# Mutating a nanobody against a VapC family toxin

The starting design was a 121-residue nanobody (VHH) directed at a type II toxin-antitoxin system VapC family toxin from a Euzebyaceae bacterium. All structures and binding outcomes described here were computed, not measured.

Target sequence: MILLDTHTLLWWLAGGSPLGGEAVKRISSRQTRVLVSAVSVFEIETKRRLGRLRAPQGVVDAVTAEGFDLLVLDGAQAELAGALEWSHRDPFDRLLVAQSRLRAAPLLTADAHIIDFEATAIPAF

Starting nanobody: QVQLVESGGGSVQAGGSLRLSCAASGVTDSIFSMGWFRQAPGKQREFVAAIDLDDGSTYYADSVKGRFTITRDNAKNTMYLQMDSLKPEDTAVYYCNANAADPDVGFGAYWGQGTQVTVSS

A model of the two together, with the target as the first chain:
């Protein structure tokens, strides 16, 4: 199974255009369980409310329509995220890395901070 | 709808430079990322560079890191690709891409018609 970061999810919803061939292969494979975090849902809805992203309401419905599984955030994941020995301060990135580890779901991302830190991260490009 | 028009392609000797431009028009406030892709004859289209229009984050293919720079001019709705230290393997048709989200239409991608870049030995 794999976990998408927020940018990867948005690129996929836009038709997958910037994503690399390996990323597209993994996301579209019927044998791959694709996870989308509640953290990414929160980030998208926040951007929409602030006018920074003009997406339609109901991103959860879009995720479900793609056949992706929504991943809740629990206390153990939040605790690990805060404790990561990582100088990167972005709380969303820390939460996603923690979820990726505790669910054994490699994080599919283009973010160099994550790729440099997390050995299991899969480049989105 | 979003329309994209590329310019700045041409022929150059290896080691030279070119600057590509992509002008966006239409519903441009729906665009959340822009990028450049390229396609050589007989090959699949490949990613070159992208920029997030919200936070300005940039992304590059390994083959162009350190040689190419993507930027944008918000006032003109224009994205640029500065291509330095060009190599013959950079020869391709370069396409501008925009990824958009709209409350009524949903998510979508838009492409320009392409501009030829030729790098001679």
């Amino acid at each position: 199974m794999i976990l998408l970061d927020t940018h990867t999810l948005l690129w996929w919803l836009a038709g997958g255009s910037p994503l690399g061939g390996e990323a597209v292969k993994r996301i579209s494979s019927r044998q791959t369980r694709v996870l989308v975090s509640a953290v990414s849902v929160f980030e998208i809805e926040t951007k929409r409310r602030l006018g920074r992203l003009r997406a339609p309401q109901g991103v959860v419905d879009a995720v479900t329509a793609e056949g992706f599984d929504l991943l809740v955030l629990d206390g153990a994941q939040a605790e690990l995220a805060g404790a990561l020995e990582w100088s990167h301060r972005d709380p969303f990135d820390r939460l996603l890395v923690a979820q990726s580890r505790l669910r054994a779901a490699p994080l599919l991302t283009a973010d160099a901070h994550i790729i440099d830190f997390e050995a299991t991260a899969i480049p989105a490009f | 709808q979003v329309q994209l028009v590329e310019s700045g392609g041409g022929s150059v000797q290896a080691g030279g430079s070119l600057r590509l431009s992509c002008a966006a028009s239409g519903v441009t406030d729906s665009i959340f990322s822009m990028g450049w892709f390229r396609q050589a004859p007989g090959k699949q289209r490949e990613f070159v560079a992208a920029i997030d229009l919200d936070d300005g984050s940039t992304y590059y293919a390994d083959s162009v890191k350190g040689r190419f720079t993507i930027t944008r001019d918000n006032a003109k709705n224009t994205m640029y690709l500065q291509m330095d230290s060009l190599k013959p393997e950079d020869t391709a048709v370069y396409y501008c891409n925009a990824n958009a989200a709209d409350p009524d239409v949903g998510f979508g991608a838009y492409w320009g018609q392409g501009t030829q870049v030729t790098v001679s030995s």

Residues are numbered sequentially along each chain, without an antibody numbering scheme.

The nanobody sat against the target's helical residues H7, L10, W11, L13 and A14 and the nearby loops. Binder F32 and F107 covered a hydrophobic patch there, while binder D29 and D54 paired with positive charges on the target. The framework reached target S17, P18 and F125. Each mutant was compared with its parent, the best design up to that point.

## D52→Y + N99→S

Binder D52 in CDR2 lay against target H7 and hydrogen-bonded to it, and N99 in CDR3 rested on target A14. The modelled interface after D52→Y + N99→S was plausibly more stable, and this mutant became the parent.

Y52 hydrogen-bonded to the backbone of target H7 and spread over H7, L10 and W11, while S99 only grazed the target. An aromatic ring covering more of the helix was the likelier source of the gain, though neither mutation was tested alone.

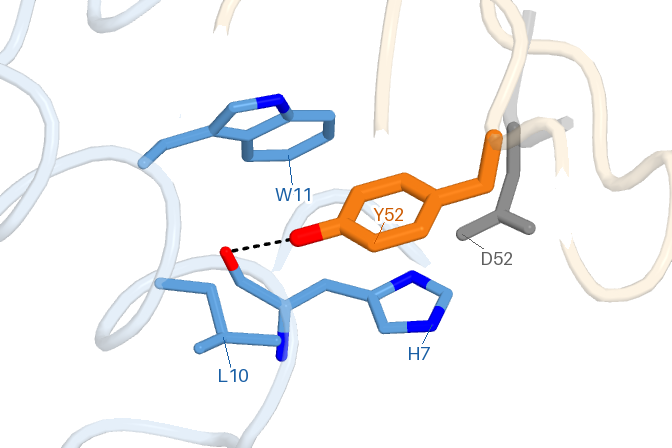
D52→Y beside target H7, L10 and W11, with the old side chain gray, the new one orange and target residues blue. Dashes in these pictures mark polar contacts in a single prediction; a bond that most other predictions lack is treated as absent in the text.

## V105→L + F107→W

In CDR3, V105 had no lasting contact, whereas F107 lay across target L10, L13, A14, A55 and P56. The predicted consequence for binding was enhancement, and both mutations were carried forward.

W107 met the same target residues, and L105 stayed clear of the interface. The larger indole may have filled the hydrophobic patch more completely, but the contacts alone did not explain the gain.

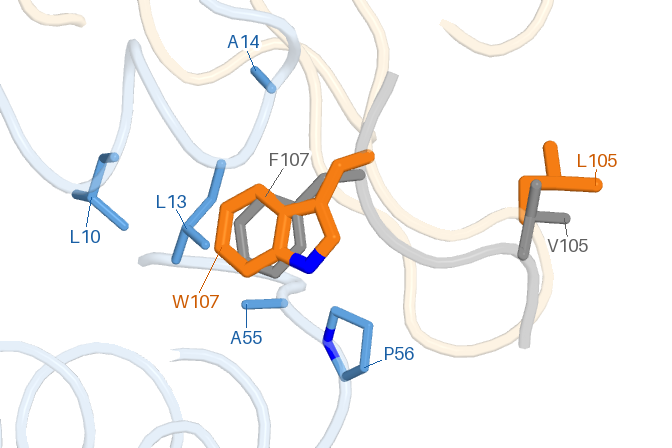
V105→L + F107→W with target L10, L13, A14, A55 and P56.

## D55→Y + D102→H

D55 in CDR2 skimmed target H7, K47 and R52. D102 in CDR3 held target R54 through a salt bridge and a backbone-to-backbone hydrogen bond. The prediction for this pair was a large impairment, so the parent stayed.

Y55 settled against target R52, but H102 made no lasting contact. Removing two negative charges near a basic surface, including the partner of R54, probably cost more than the tyrosine returned.

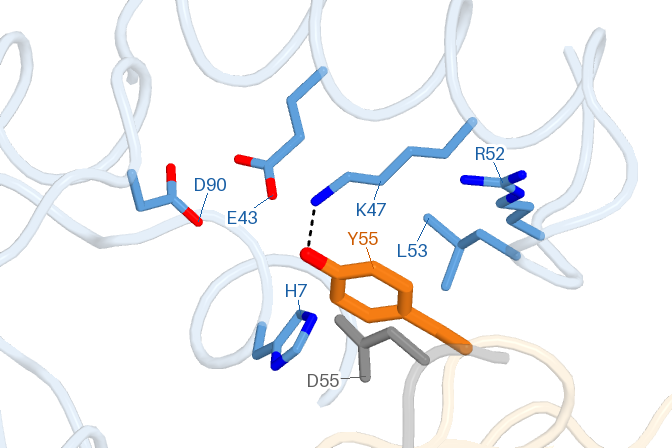
D55→Y among target residues including H7, K47, R52 and L53.

## D102→L + G108→S + A109→I

All three sites were in CDR3. D102 paired with target R54, G108 brushed target A14, and the backbone of A109 hydrogen-bonded to that of A14. With these mutations, the hold on the target was expected to weaken greatly, and they were dropped.

L102 only grazed target P56, and S108 remained marginal. I109 lay against target A14, G15 and S17 but lacked the backbone bond. The added hydrophobic contact apparently could not replace the polar anchors lost at 102 and 109.

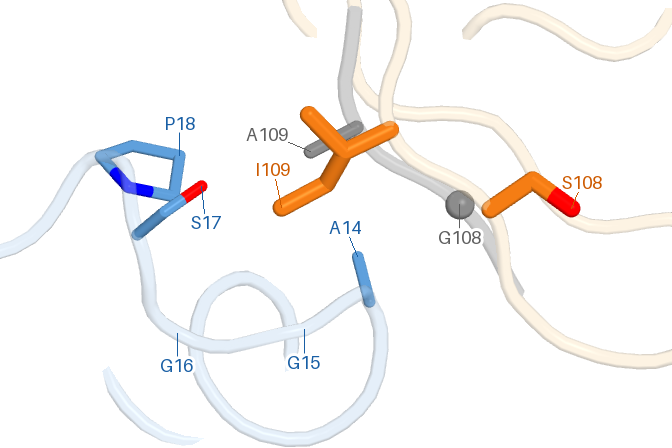
G108→S and A109→I beside target A14, G15, G16, S17 and P18.

## A101→V + D102→N

In CDR3, A101 rested on target A55, next to the D102 bridge to target R54. According to the prediction, this mutant was worse at holding the target, and it was set aside.

V101 still met target A55, but N102 scarcely reached R54, and binder W107 lost target P56. Asparagine keeps roughly the shape of aspartate without its charge, which suggested that the charge mattered, although the bulkier valine may also have shifted the loop.

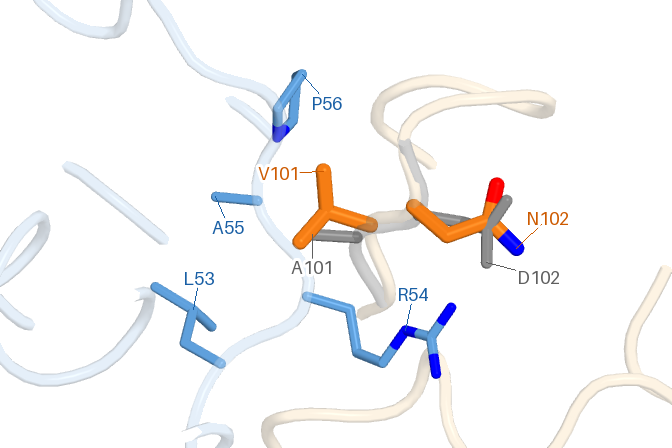
A101→V + D102→N along target L53, R54, A55 and P56.

## S33→H + N97→G

S33 in CDR1 sat against target W11 and hydrogen-bonded to it, while N97 in CDR3 lightly touched target S17 and P18. In the computed comparison, this mutant fell far below the parent.

H33 still leaned on target W11 but made no hydrogen bond, and G97 lost contact. The site may have needed serine's small hydroxyl side chain, and glycine could also have loosened the base of CDR3.

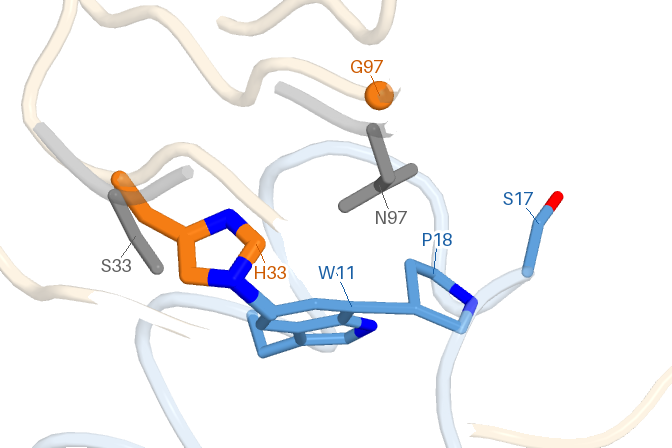
S33→H + N97→G with target W11, S17 and P18.

## D29→N + S33→H

In this parent, D29 of CDR1 only brushed target R54, and S33 was bonded to target W11. The modelled interface after both mutations was much less stable, and the parent was kept.

N29 lay against target R54. H33 again lacked the hydrogen bond, and binder Y52 lost its contact with target W11. Two large setbacks sharing S33→H pointed to histidine crowding this spot, though neither isolated it.

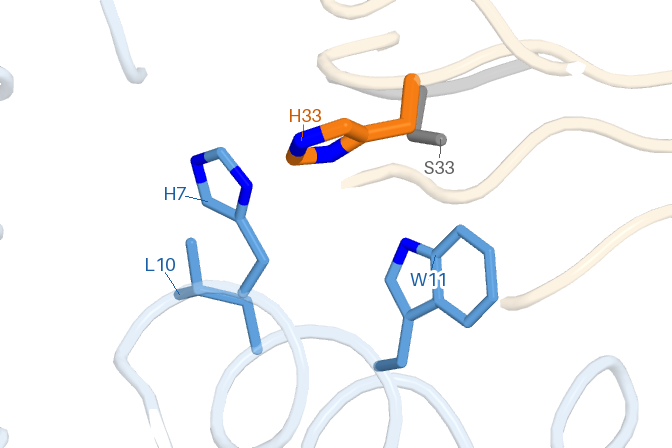
S33→H near target H7, L10 and W11.

## L53→S + A100→S + G108→Q

Binder L53 in CDR2 had no persistent contact, and A100 and G108 in CDR3 only skimmed target A14. What followed for predicted binding was impairment, so the set was discarded.

S53 remained off the target, while S100 and Q108 were as marginal as their predecessors. The contacts did not account for the decline, and a change in loop shape was only a possibility.

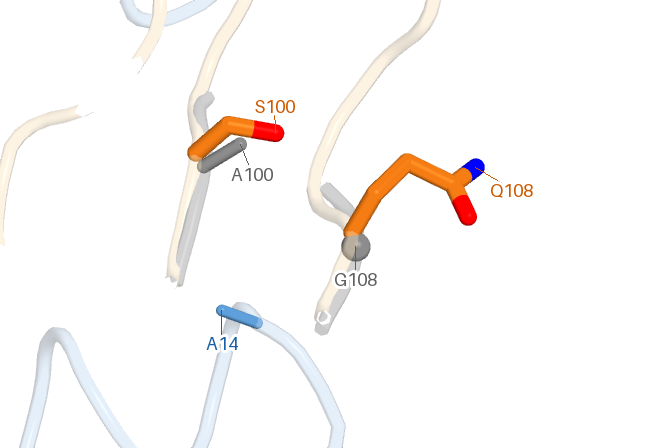
A100→S and G108→Q next to target A14.

## D54→Q + A109→D

Binder D54 in CDR2 formed salt bridges with target K47 and R52, and A109 had its backbone bond to target A14. The computed verdict was a severe impairment, leaving the parent in place.

Q54 touched target R52 and L53 without either bridge. D109 kept the backbone bond, added hydrogen bonds to target S17 and met P18, while binder W107 lost target A55. The new bonds apparently did not offset the lost charge pairing and the disturbance to W107.

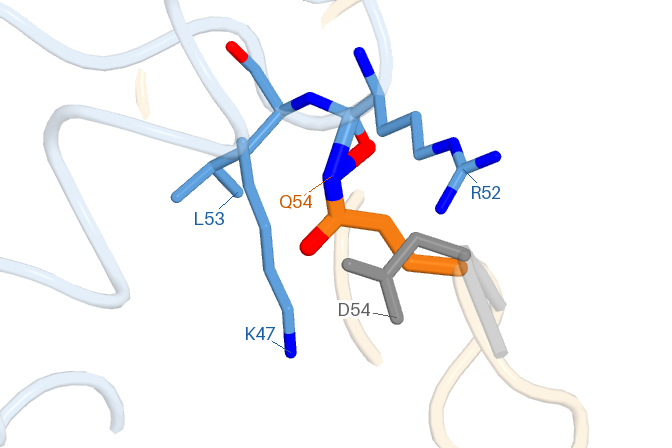
D54→Q with target K47, R52 and L53.

## D29→F + S99→P

Binder D29 made slight contact with target R54, as S99 did with target W11, A14 and P18. With these mutations applied, binding was predicted to weaken sharply, and neither was kept.

F29 lay on target R54 and P99 on W11 and P18, while framework F37 gained target S17. However, the backbone bond from binder A109 to target A14 disappeared. Proline may have bent CDR3 out of register, and phenylalanine removed a charge near the arginine.

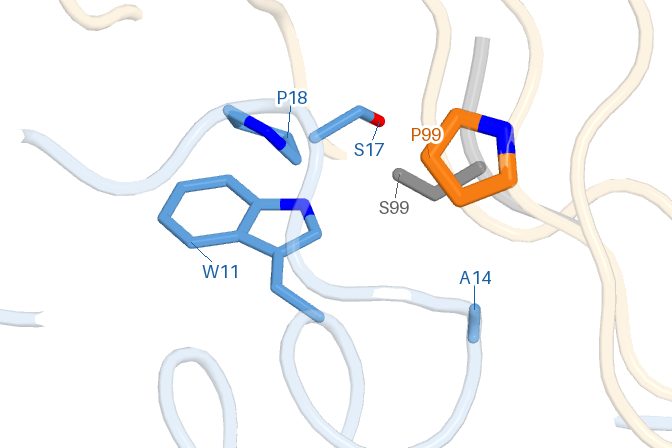
S99→P beside target W11, A14, S17 and P18.

## W107→F + A109→L

Binder W107 covered target L10, L13, A14, A55 and P56, with A109 bonded to the A14 backbone close by. The prediction made this mutant worse at gripping the target, and it was not pursued.

F107 no longer reached target A55, and L109 met target S17 but lost the backbone bond. Like isoleucine earlier, a bulky hydrophobic residue at 109 seemed to hold the backbones apart. The smaller ring may have added to the loss.

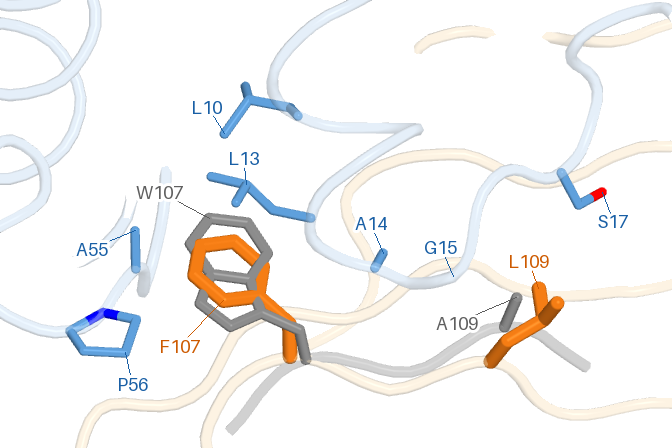
W107→F + A109→L with target L10, L13, A14, S17, A55 and P56.

## S99→R + W107→S

Binder S99 lay at the edge of target W11, A14 and P18, and W107 occupied the hydrophobic patch. This mutant was predicted to underperform the parent by a wide margin and was rejected.

It could not be placed reliably on the target, so its contacts were unknown. Serine would presumably leave the patch uncovered, and arginine might not fit the space at 99.

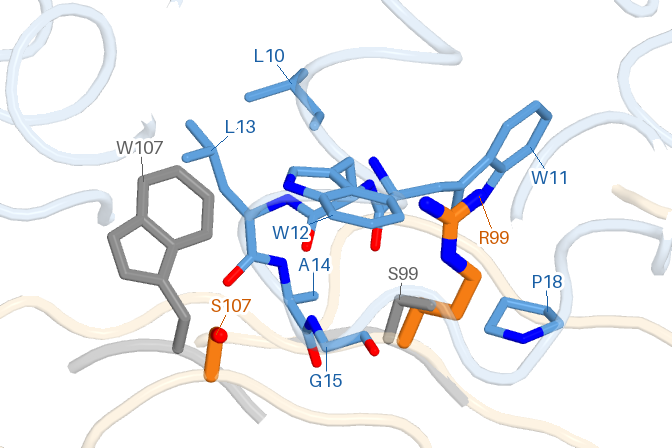
S99→R + W107→S laid onto the parent's pose, near target L10, W11, L13, A14 and P18.

## S30→P + S33→D

In CDR1, S30 grazed target R54 and S33 hydrogen-bonded to target W11. The interface was predicted to be far less stable, so the parent stood.

Again, no trustworthy binding position emerged. Proline could have distorted CDR1, and aspartate would have pressed a charge against a largely nonpolar surface.

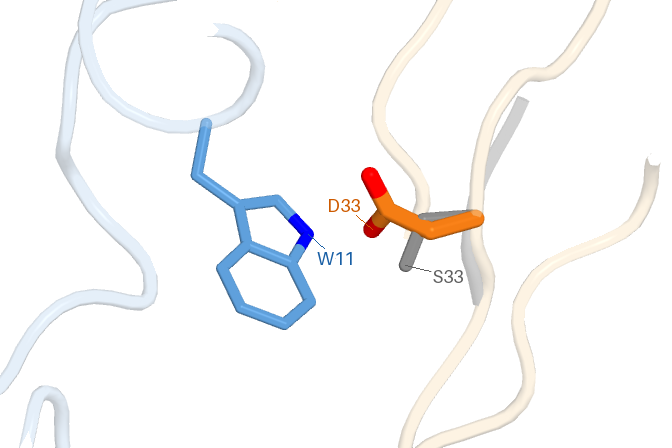
S33→D laid onto the parent's pose, beside target W11.

## L53→S + S57→K + Y59→I

In CDR2, L53 was off the target and S57 brushed target H7. Y59 hydrogen-bonded to H7 and lay against target W11, A110 and D111. The expected effect on binding was enhancement, and this mutant became the parent.

S53 and K57 made no lasting contact, and I59 touched only target A110. Binder Y52 lost target L10, but framework R45 gained a hydrogen bond to the backbone of target S17. The nanobody may have settled differently with a smaller residue at 59, although these contacts did not clearly explain the gain. L53→S had also appeared in a losing mutant.

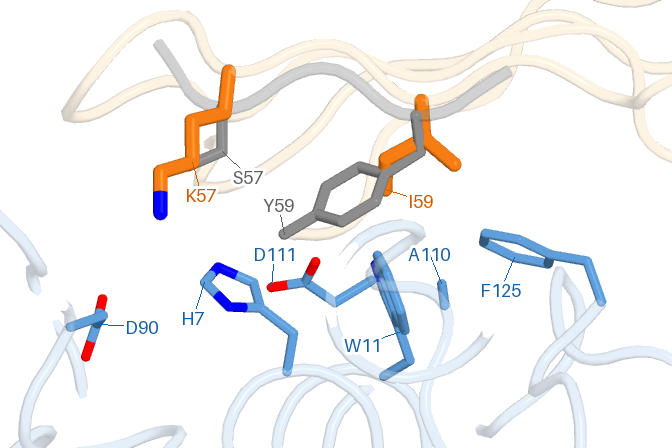
S57→K and Y59→I with target H7, W11, A110, D111 and F125.

## D29→Q + Y52→F

In the new parent, D29 formed a salt bridge with target R54, and binder Y52 rested on target H7 and W11. The prediction for this pair was a probable impairment, and it was not adopted.

F52 preserved the ring contacts, whereas Q29 hardly reached target R54. The lost salt bridge was the likelier cause, though the missing tyrosine hydroxyl could not be excluded.

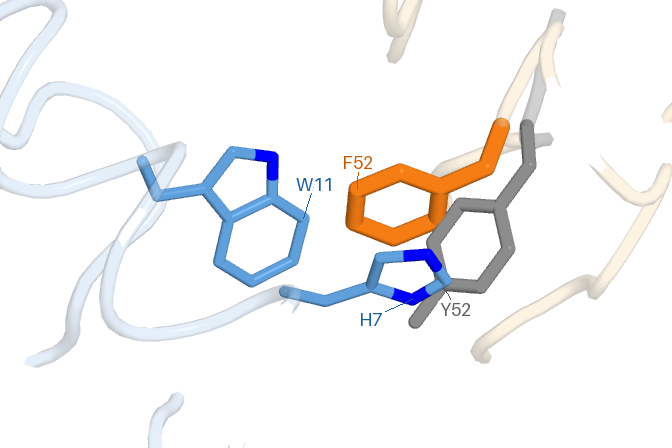
Y52→F against target H7 and W11.

## The final design and what the target wants

The best design carried D52→Y + L53→S + S57→K + Y59→I + N99→S + V105→L + F107→W. It was predicted to bind far better than the start, with a confidently modelled interface.

Final nanobody: QVQLVESGGGSVQAGGSLRLSCAASGVTDSIFSMGWFRQAPGKQREFVAAIYSDDGKTIYADSVKGRFTITRDNAKNTMYLQMDSLKPEDTAVYYCNASAADPDLGWGAYWGQGTQVTVSS

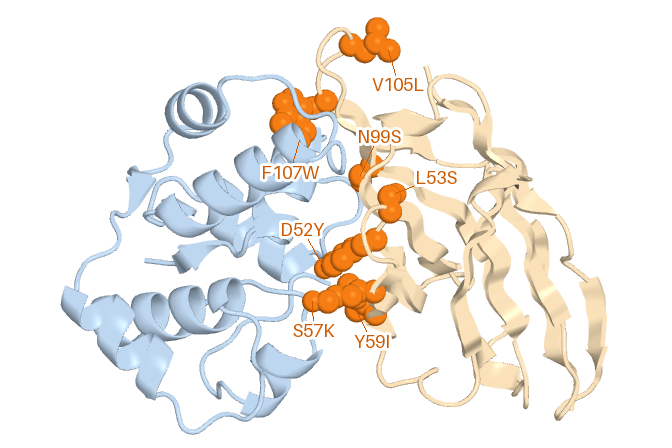
The final complex, with the target pale blue, the binder pale orange and side chains differing from the start as orange spheres.

The predictions favored aromatic cover for the target's helical patch: binder W107 over L10, L13, A14, A55 and P56, binder F32 over L10, W11, A14 and L53, and binder Y52 against H7 and W11. Around this core they favored acidic side chains, with binder D29 and D102 facing target R54 and binder D54 facing target K47 and R52.

Small residues were preferred where the chains came close, with serine at binder 33 bonding to target W11 and alanine at 109 allowing the backbone bond to target A14. Framework F37, R45, F47 and W111 completed the interface at target S17, P18 and F125.

The predictions argued against neutralizing those aspartates, shrinking W107, enlarging 33 or 109, and placing proline at 30 or 99. Since the mutations always came in combinations, these preferences remained inferences. Extra contacts repeatedly failed to rescue mutants that had given up a salt bridge or a backbone hydrogen bond.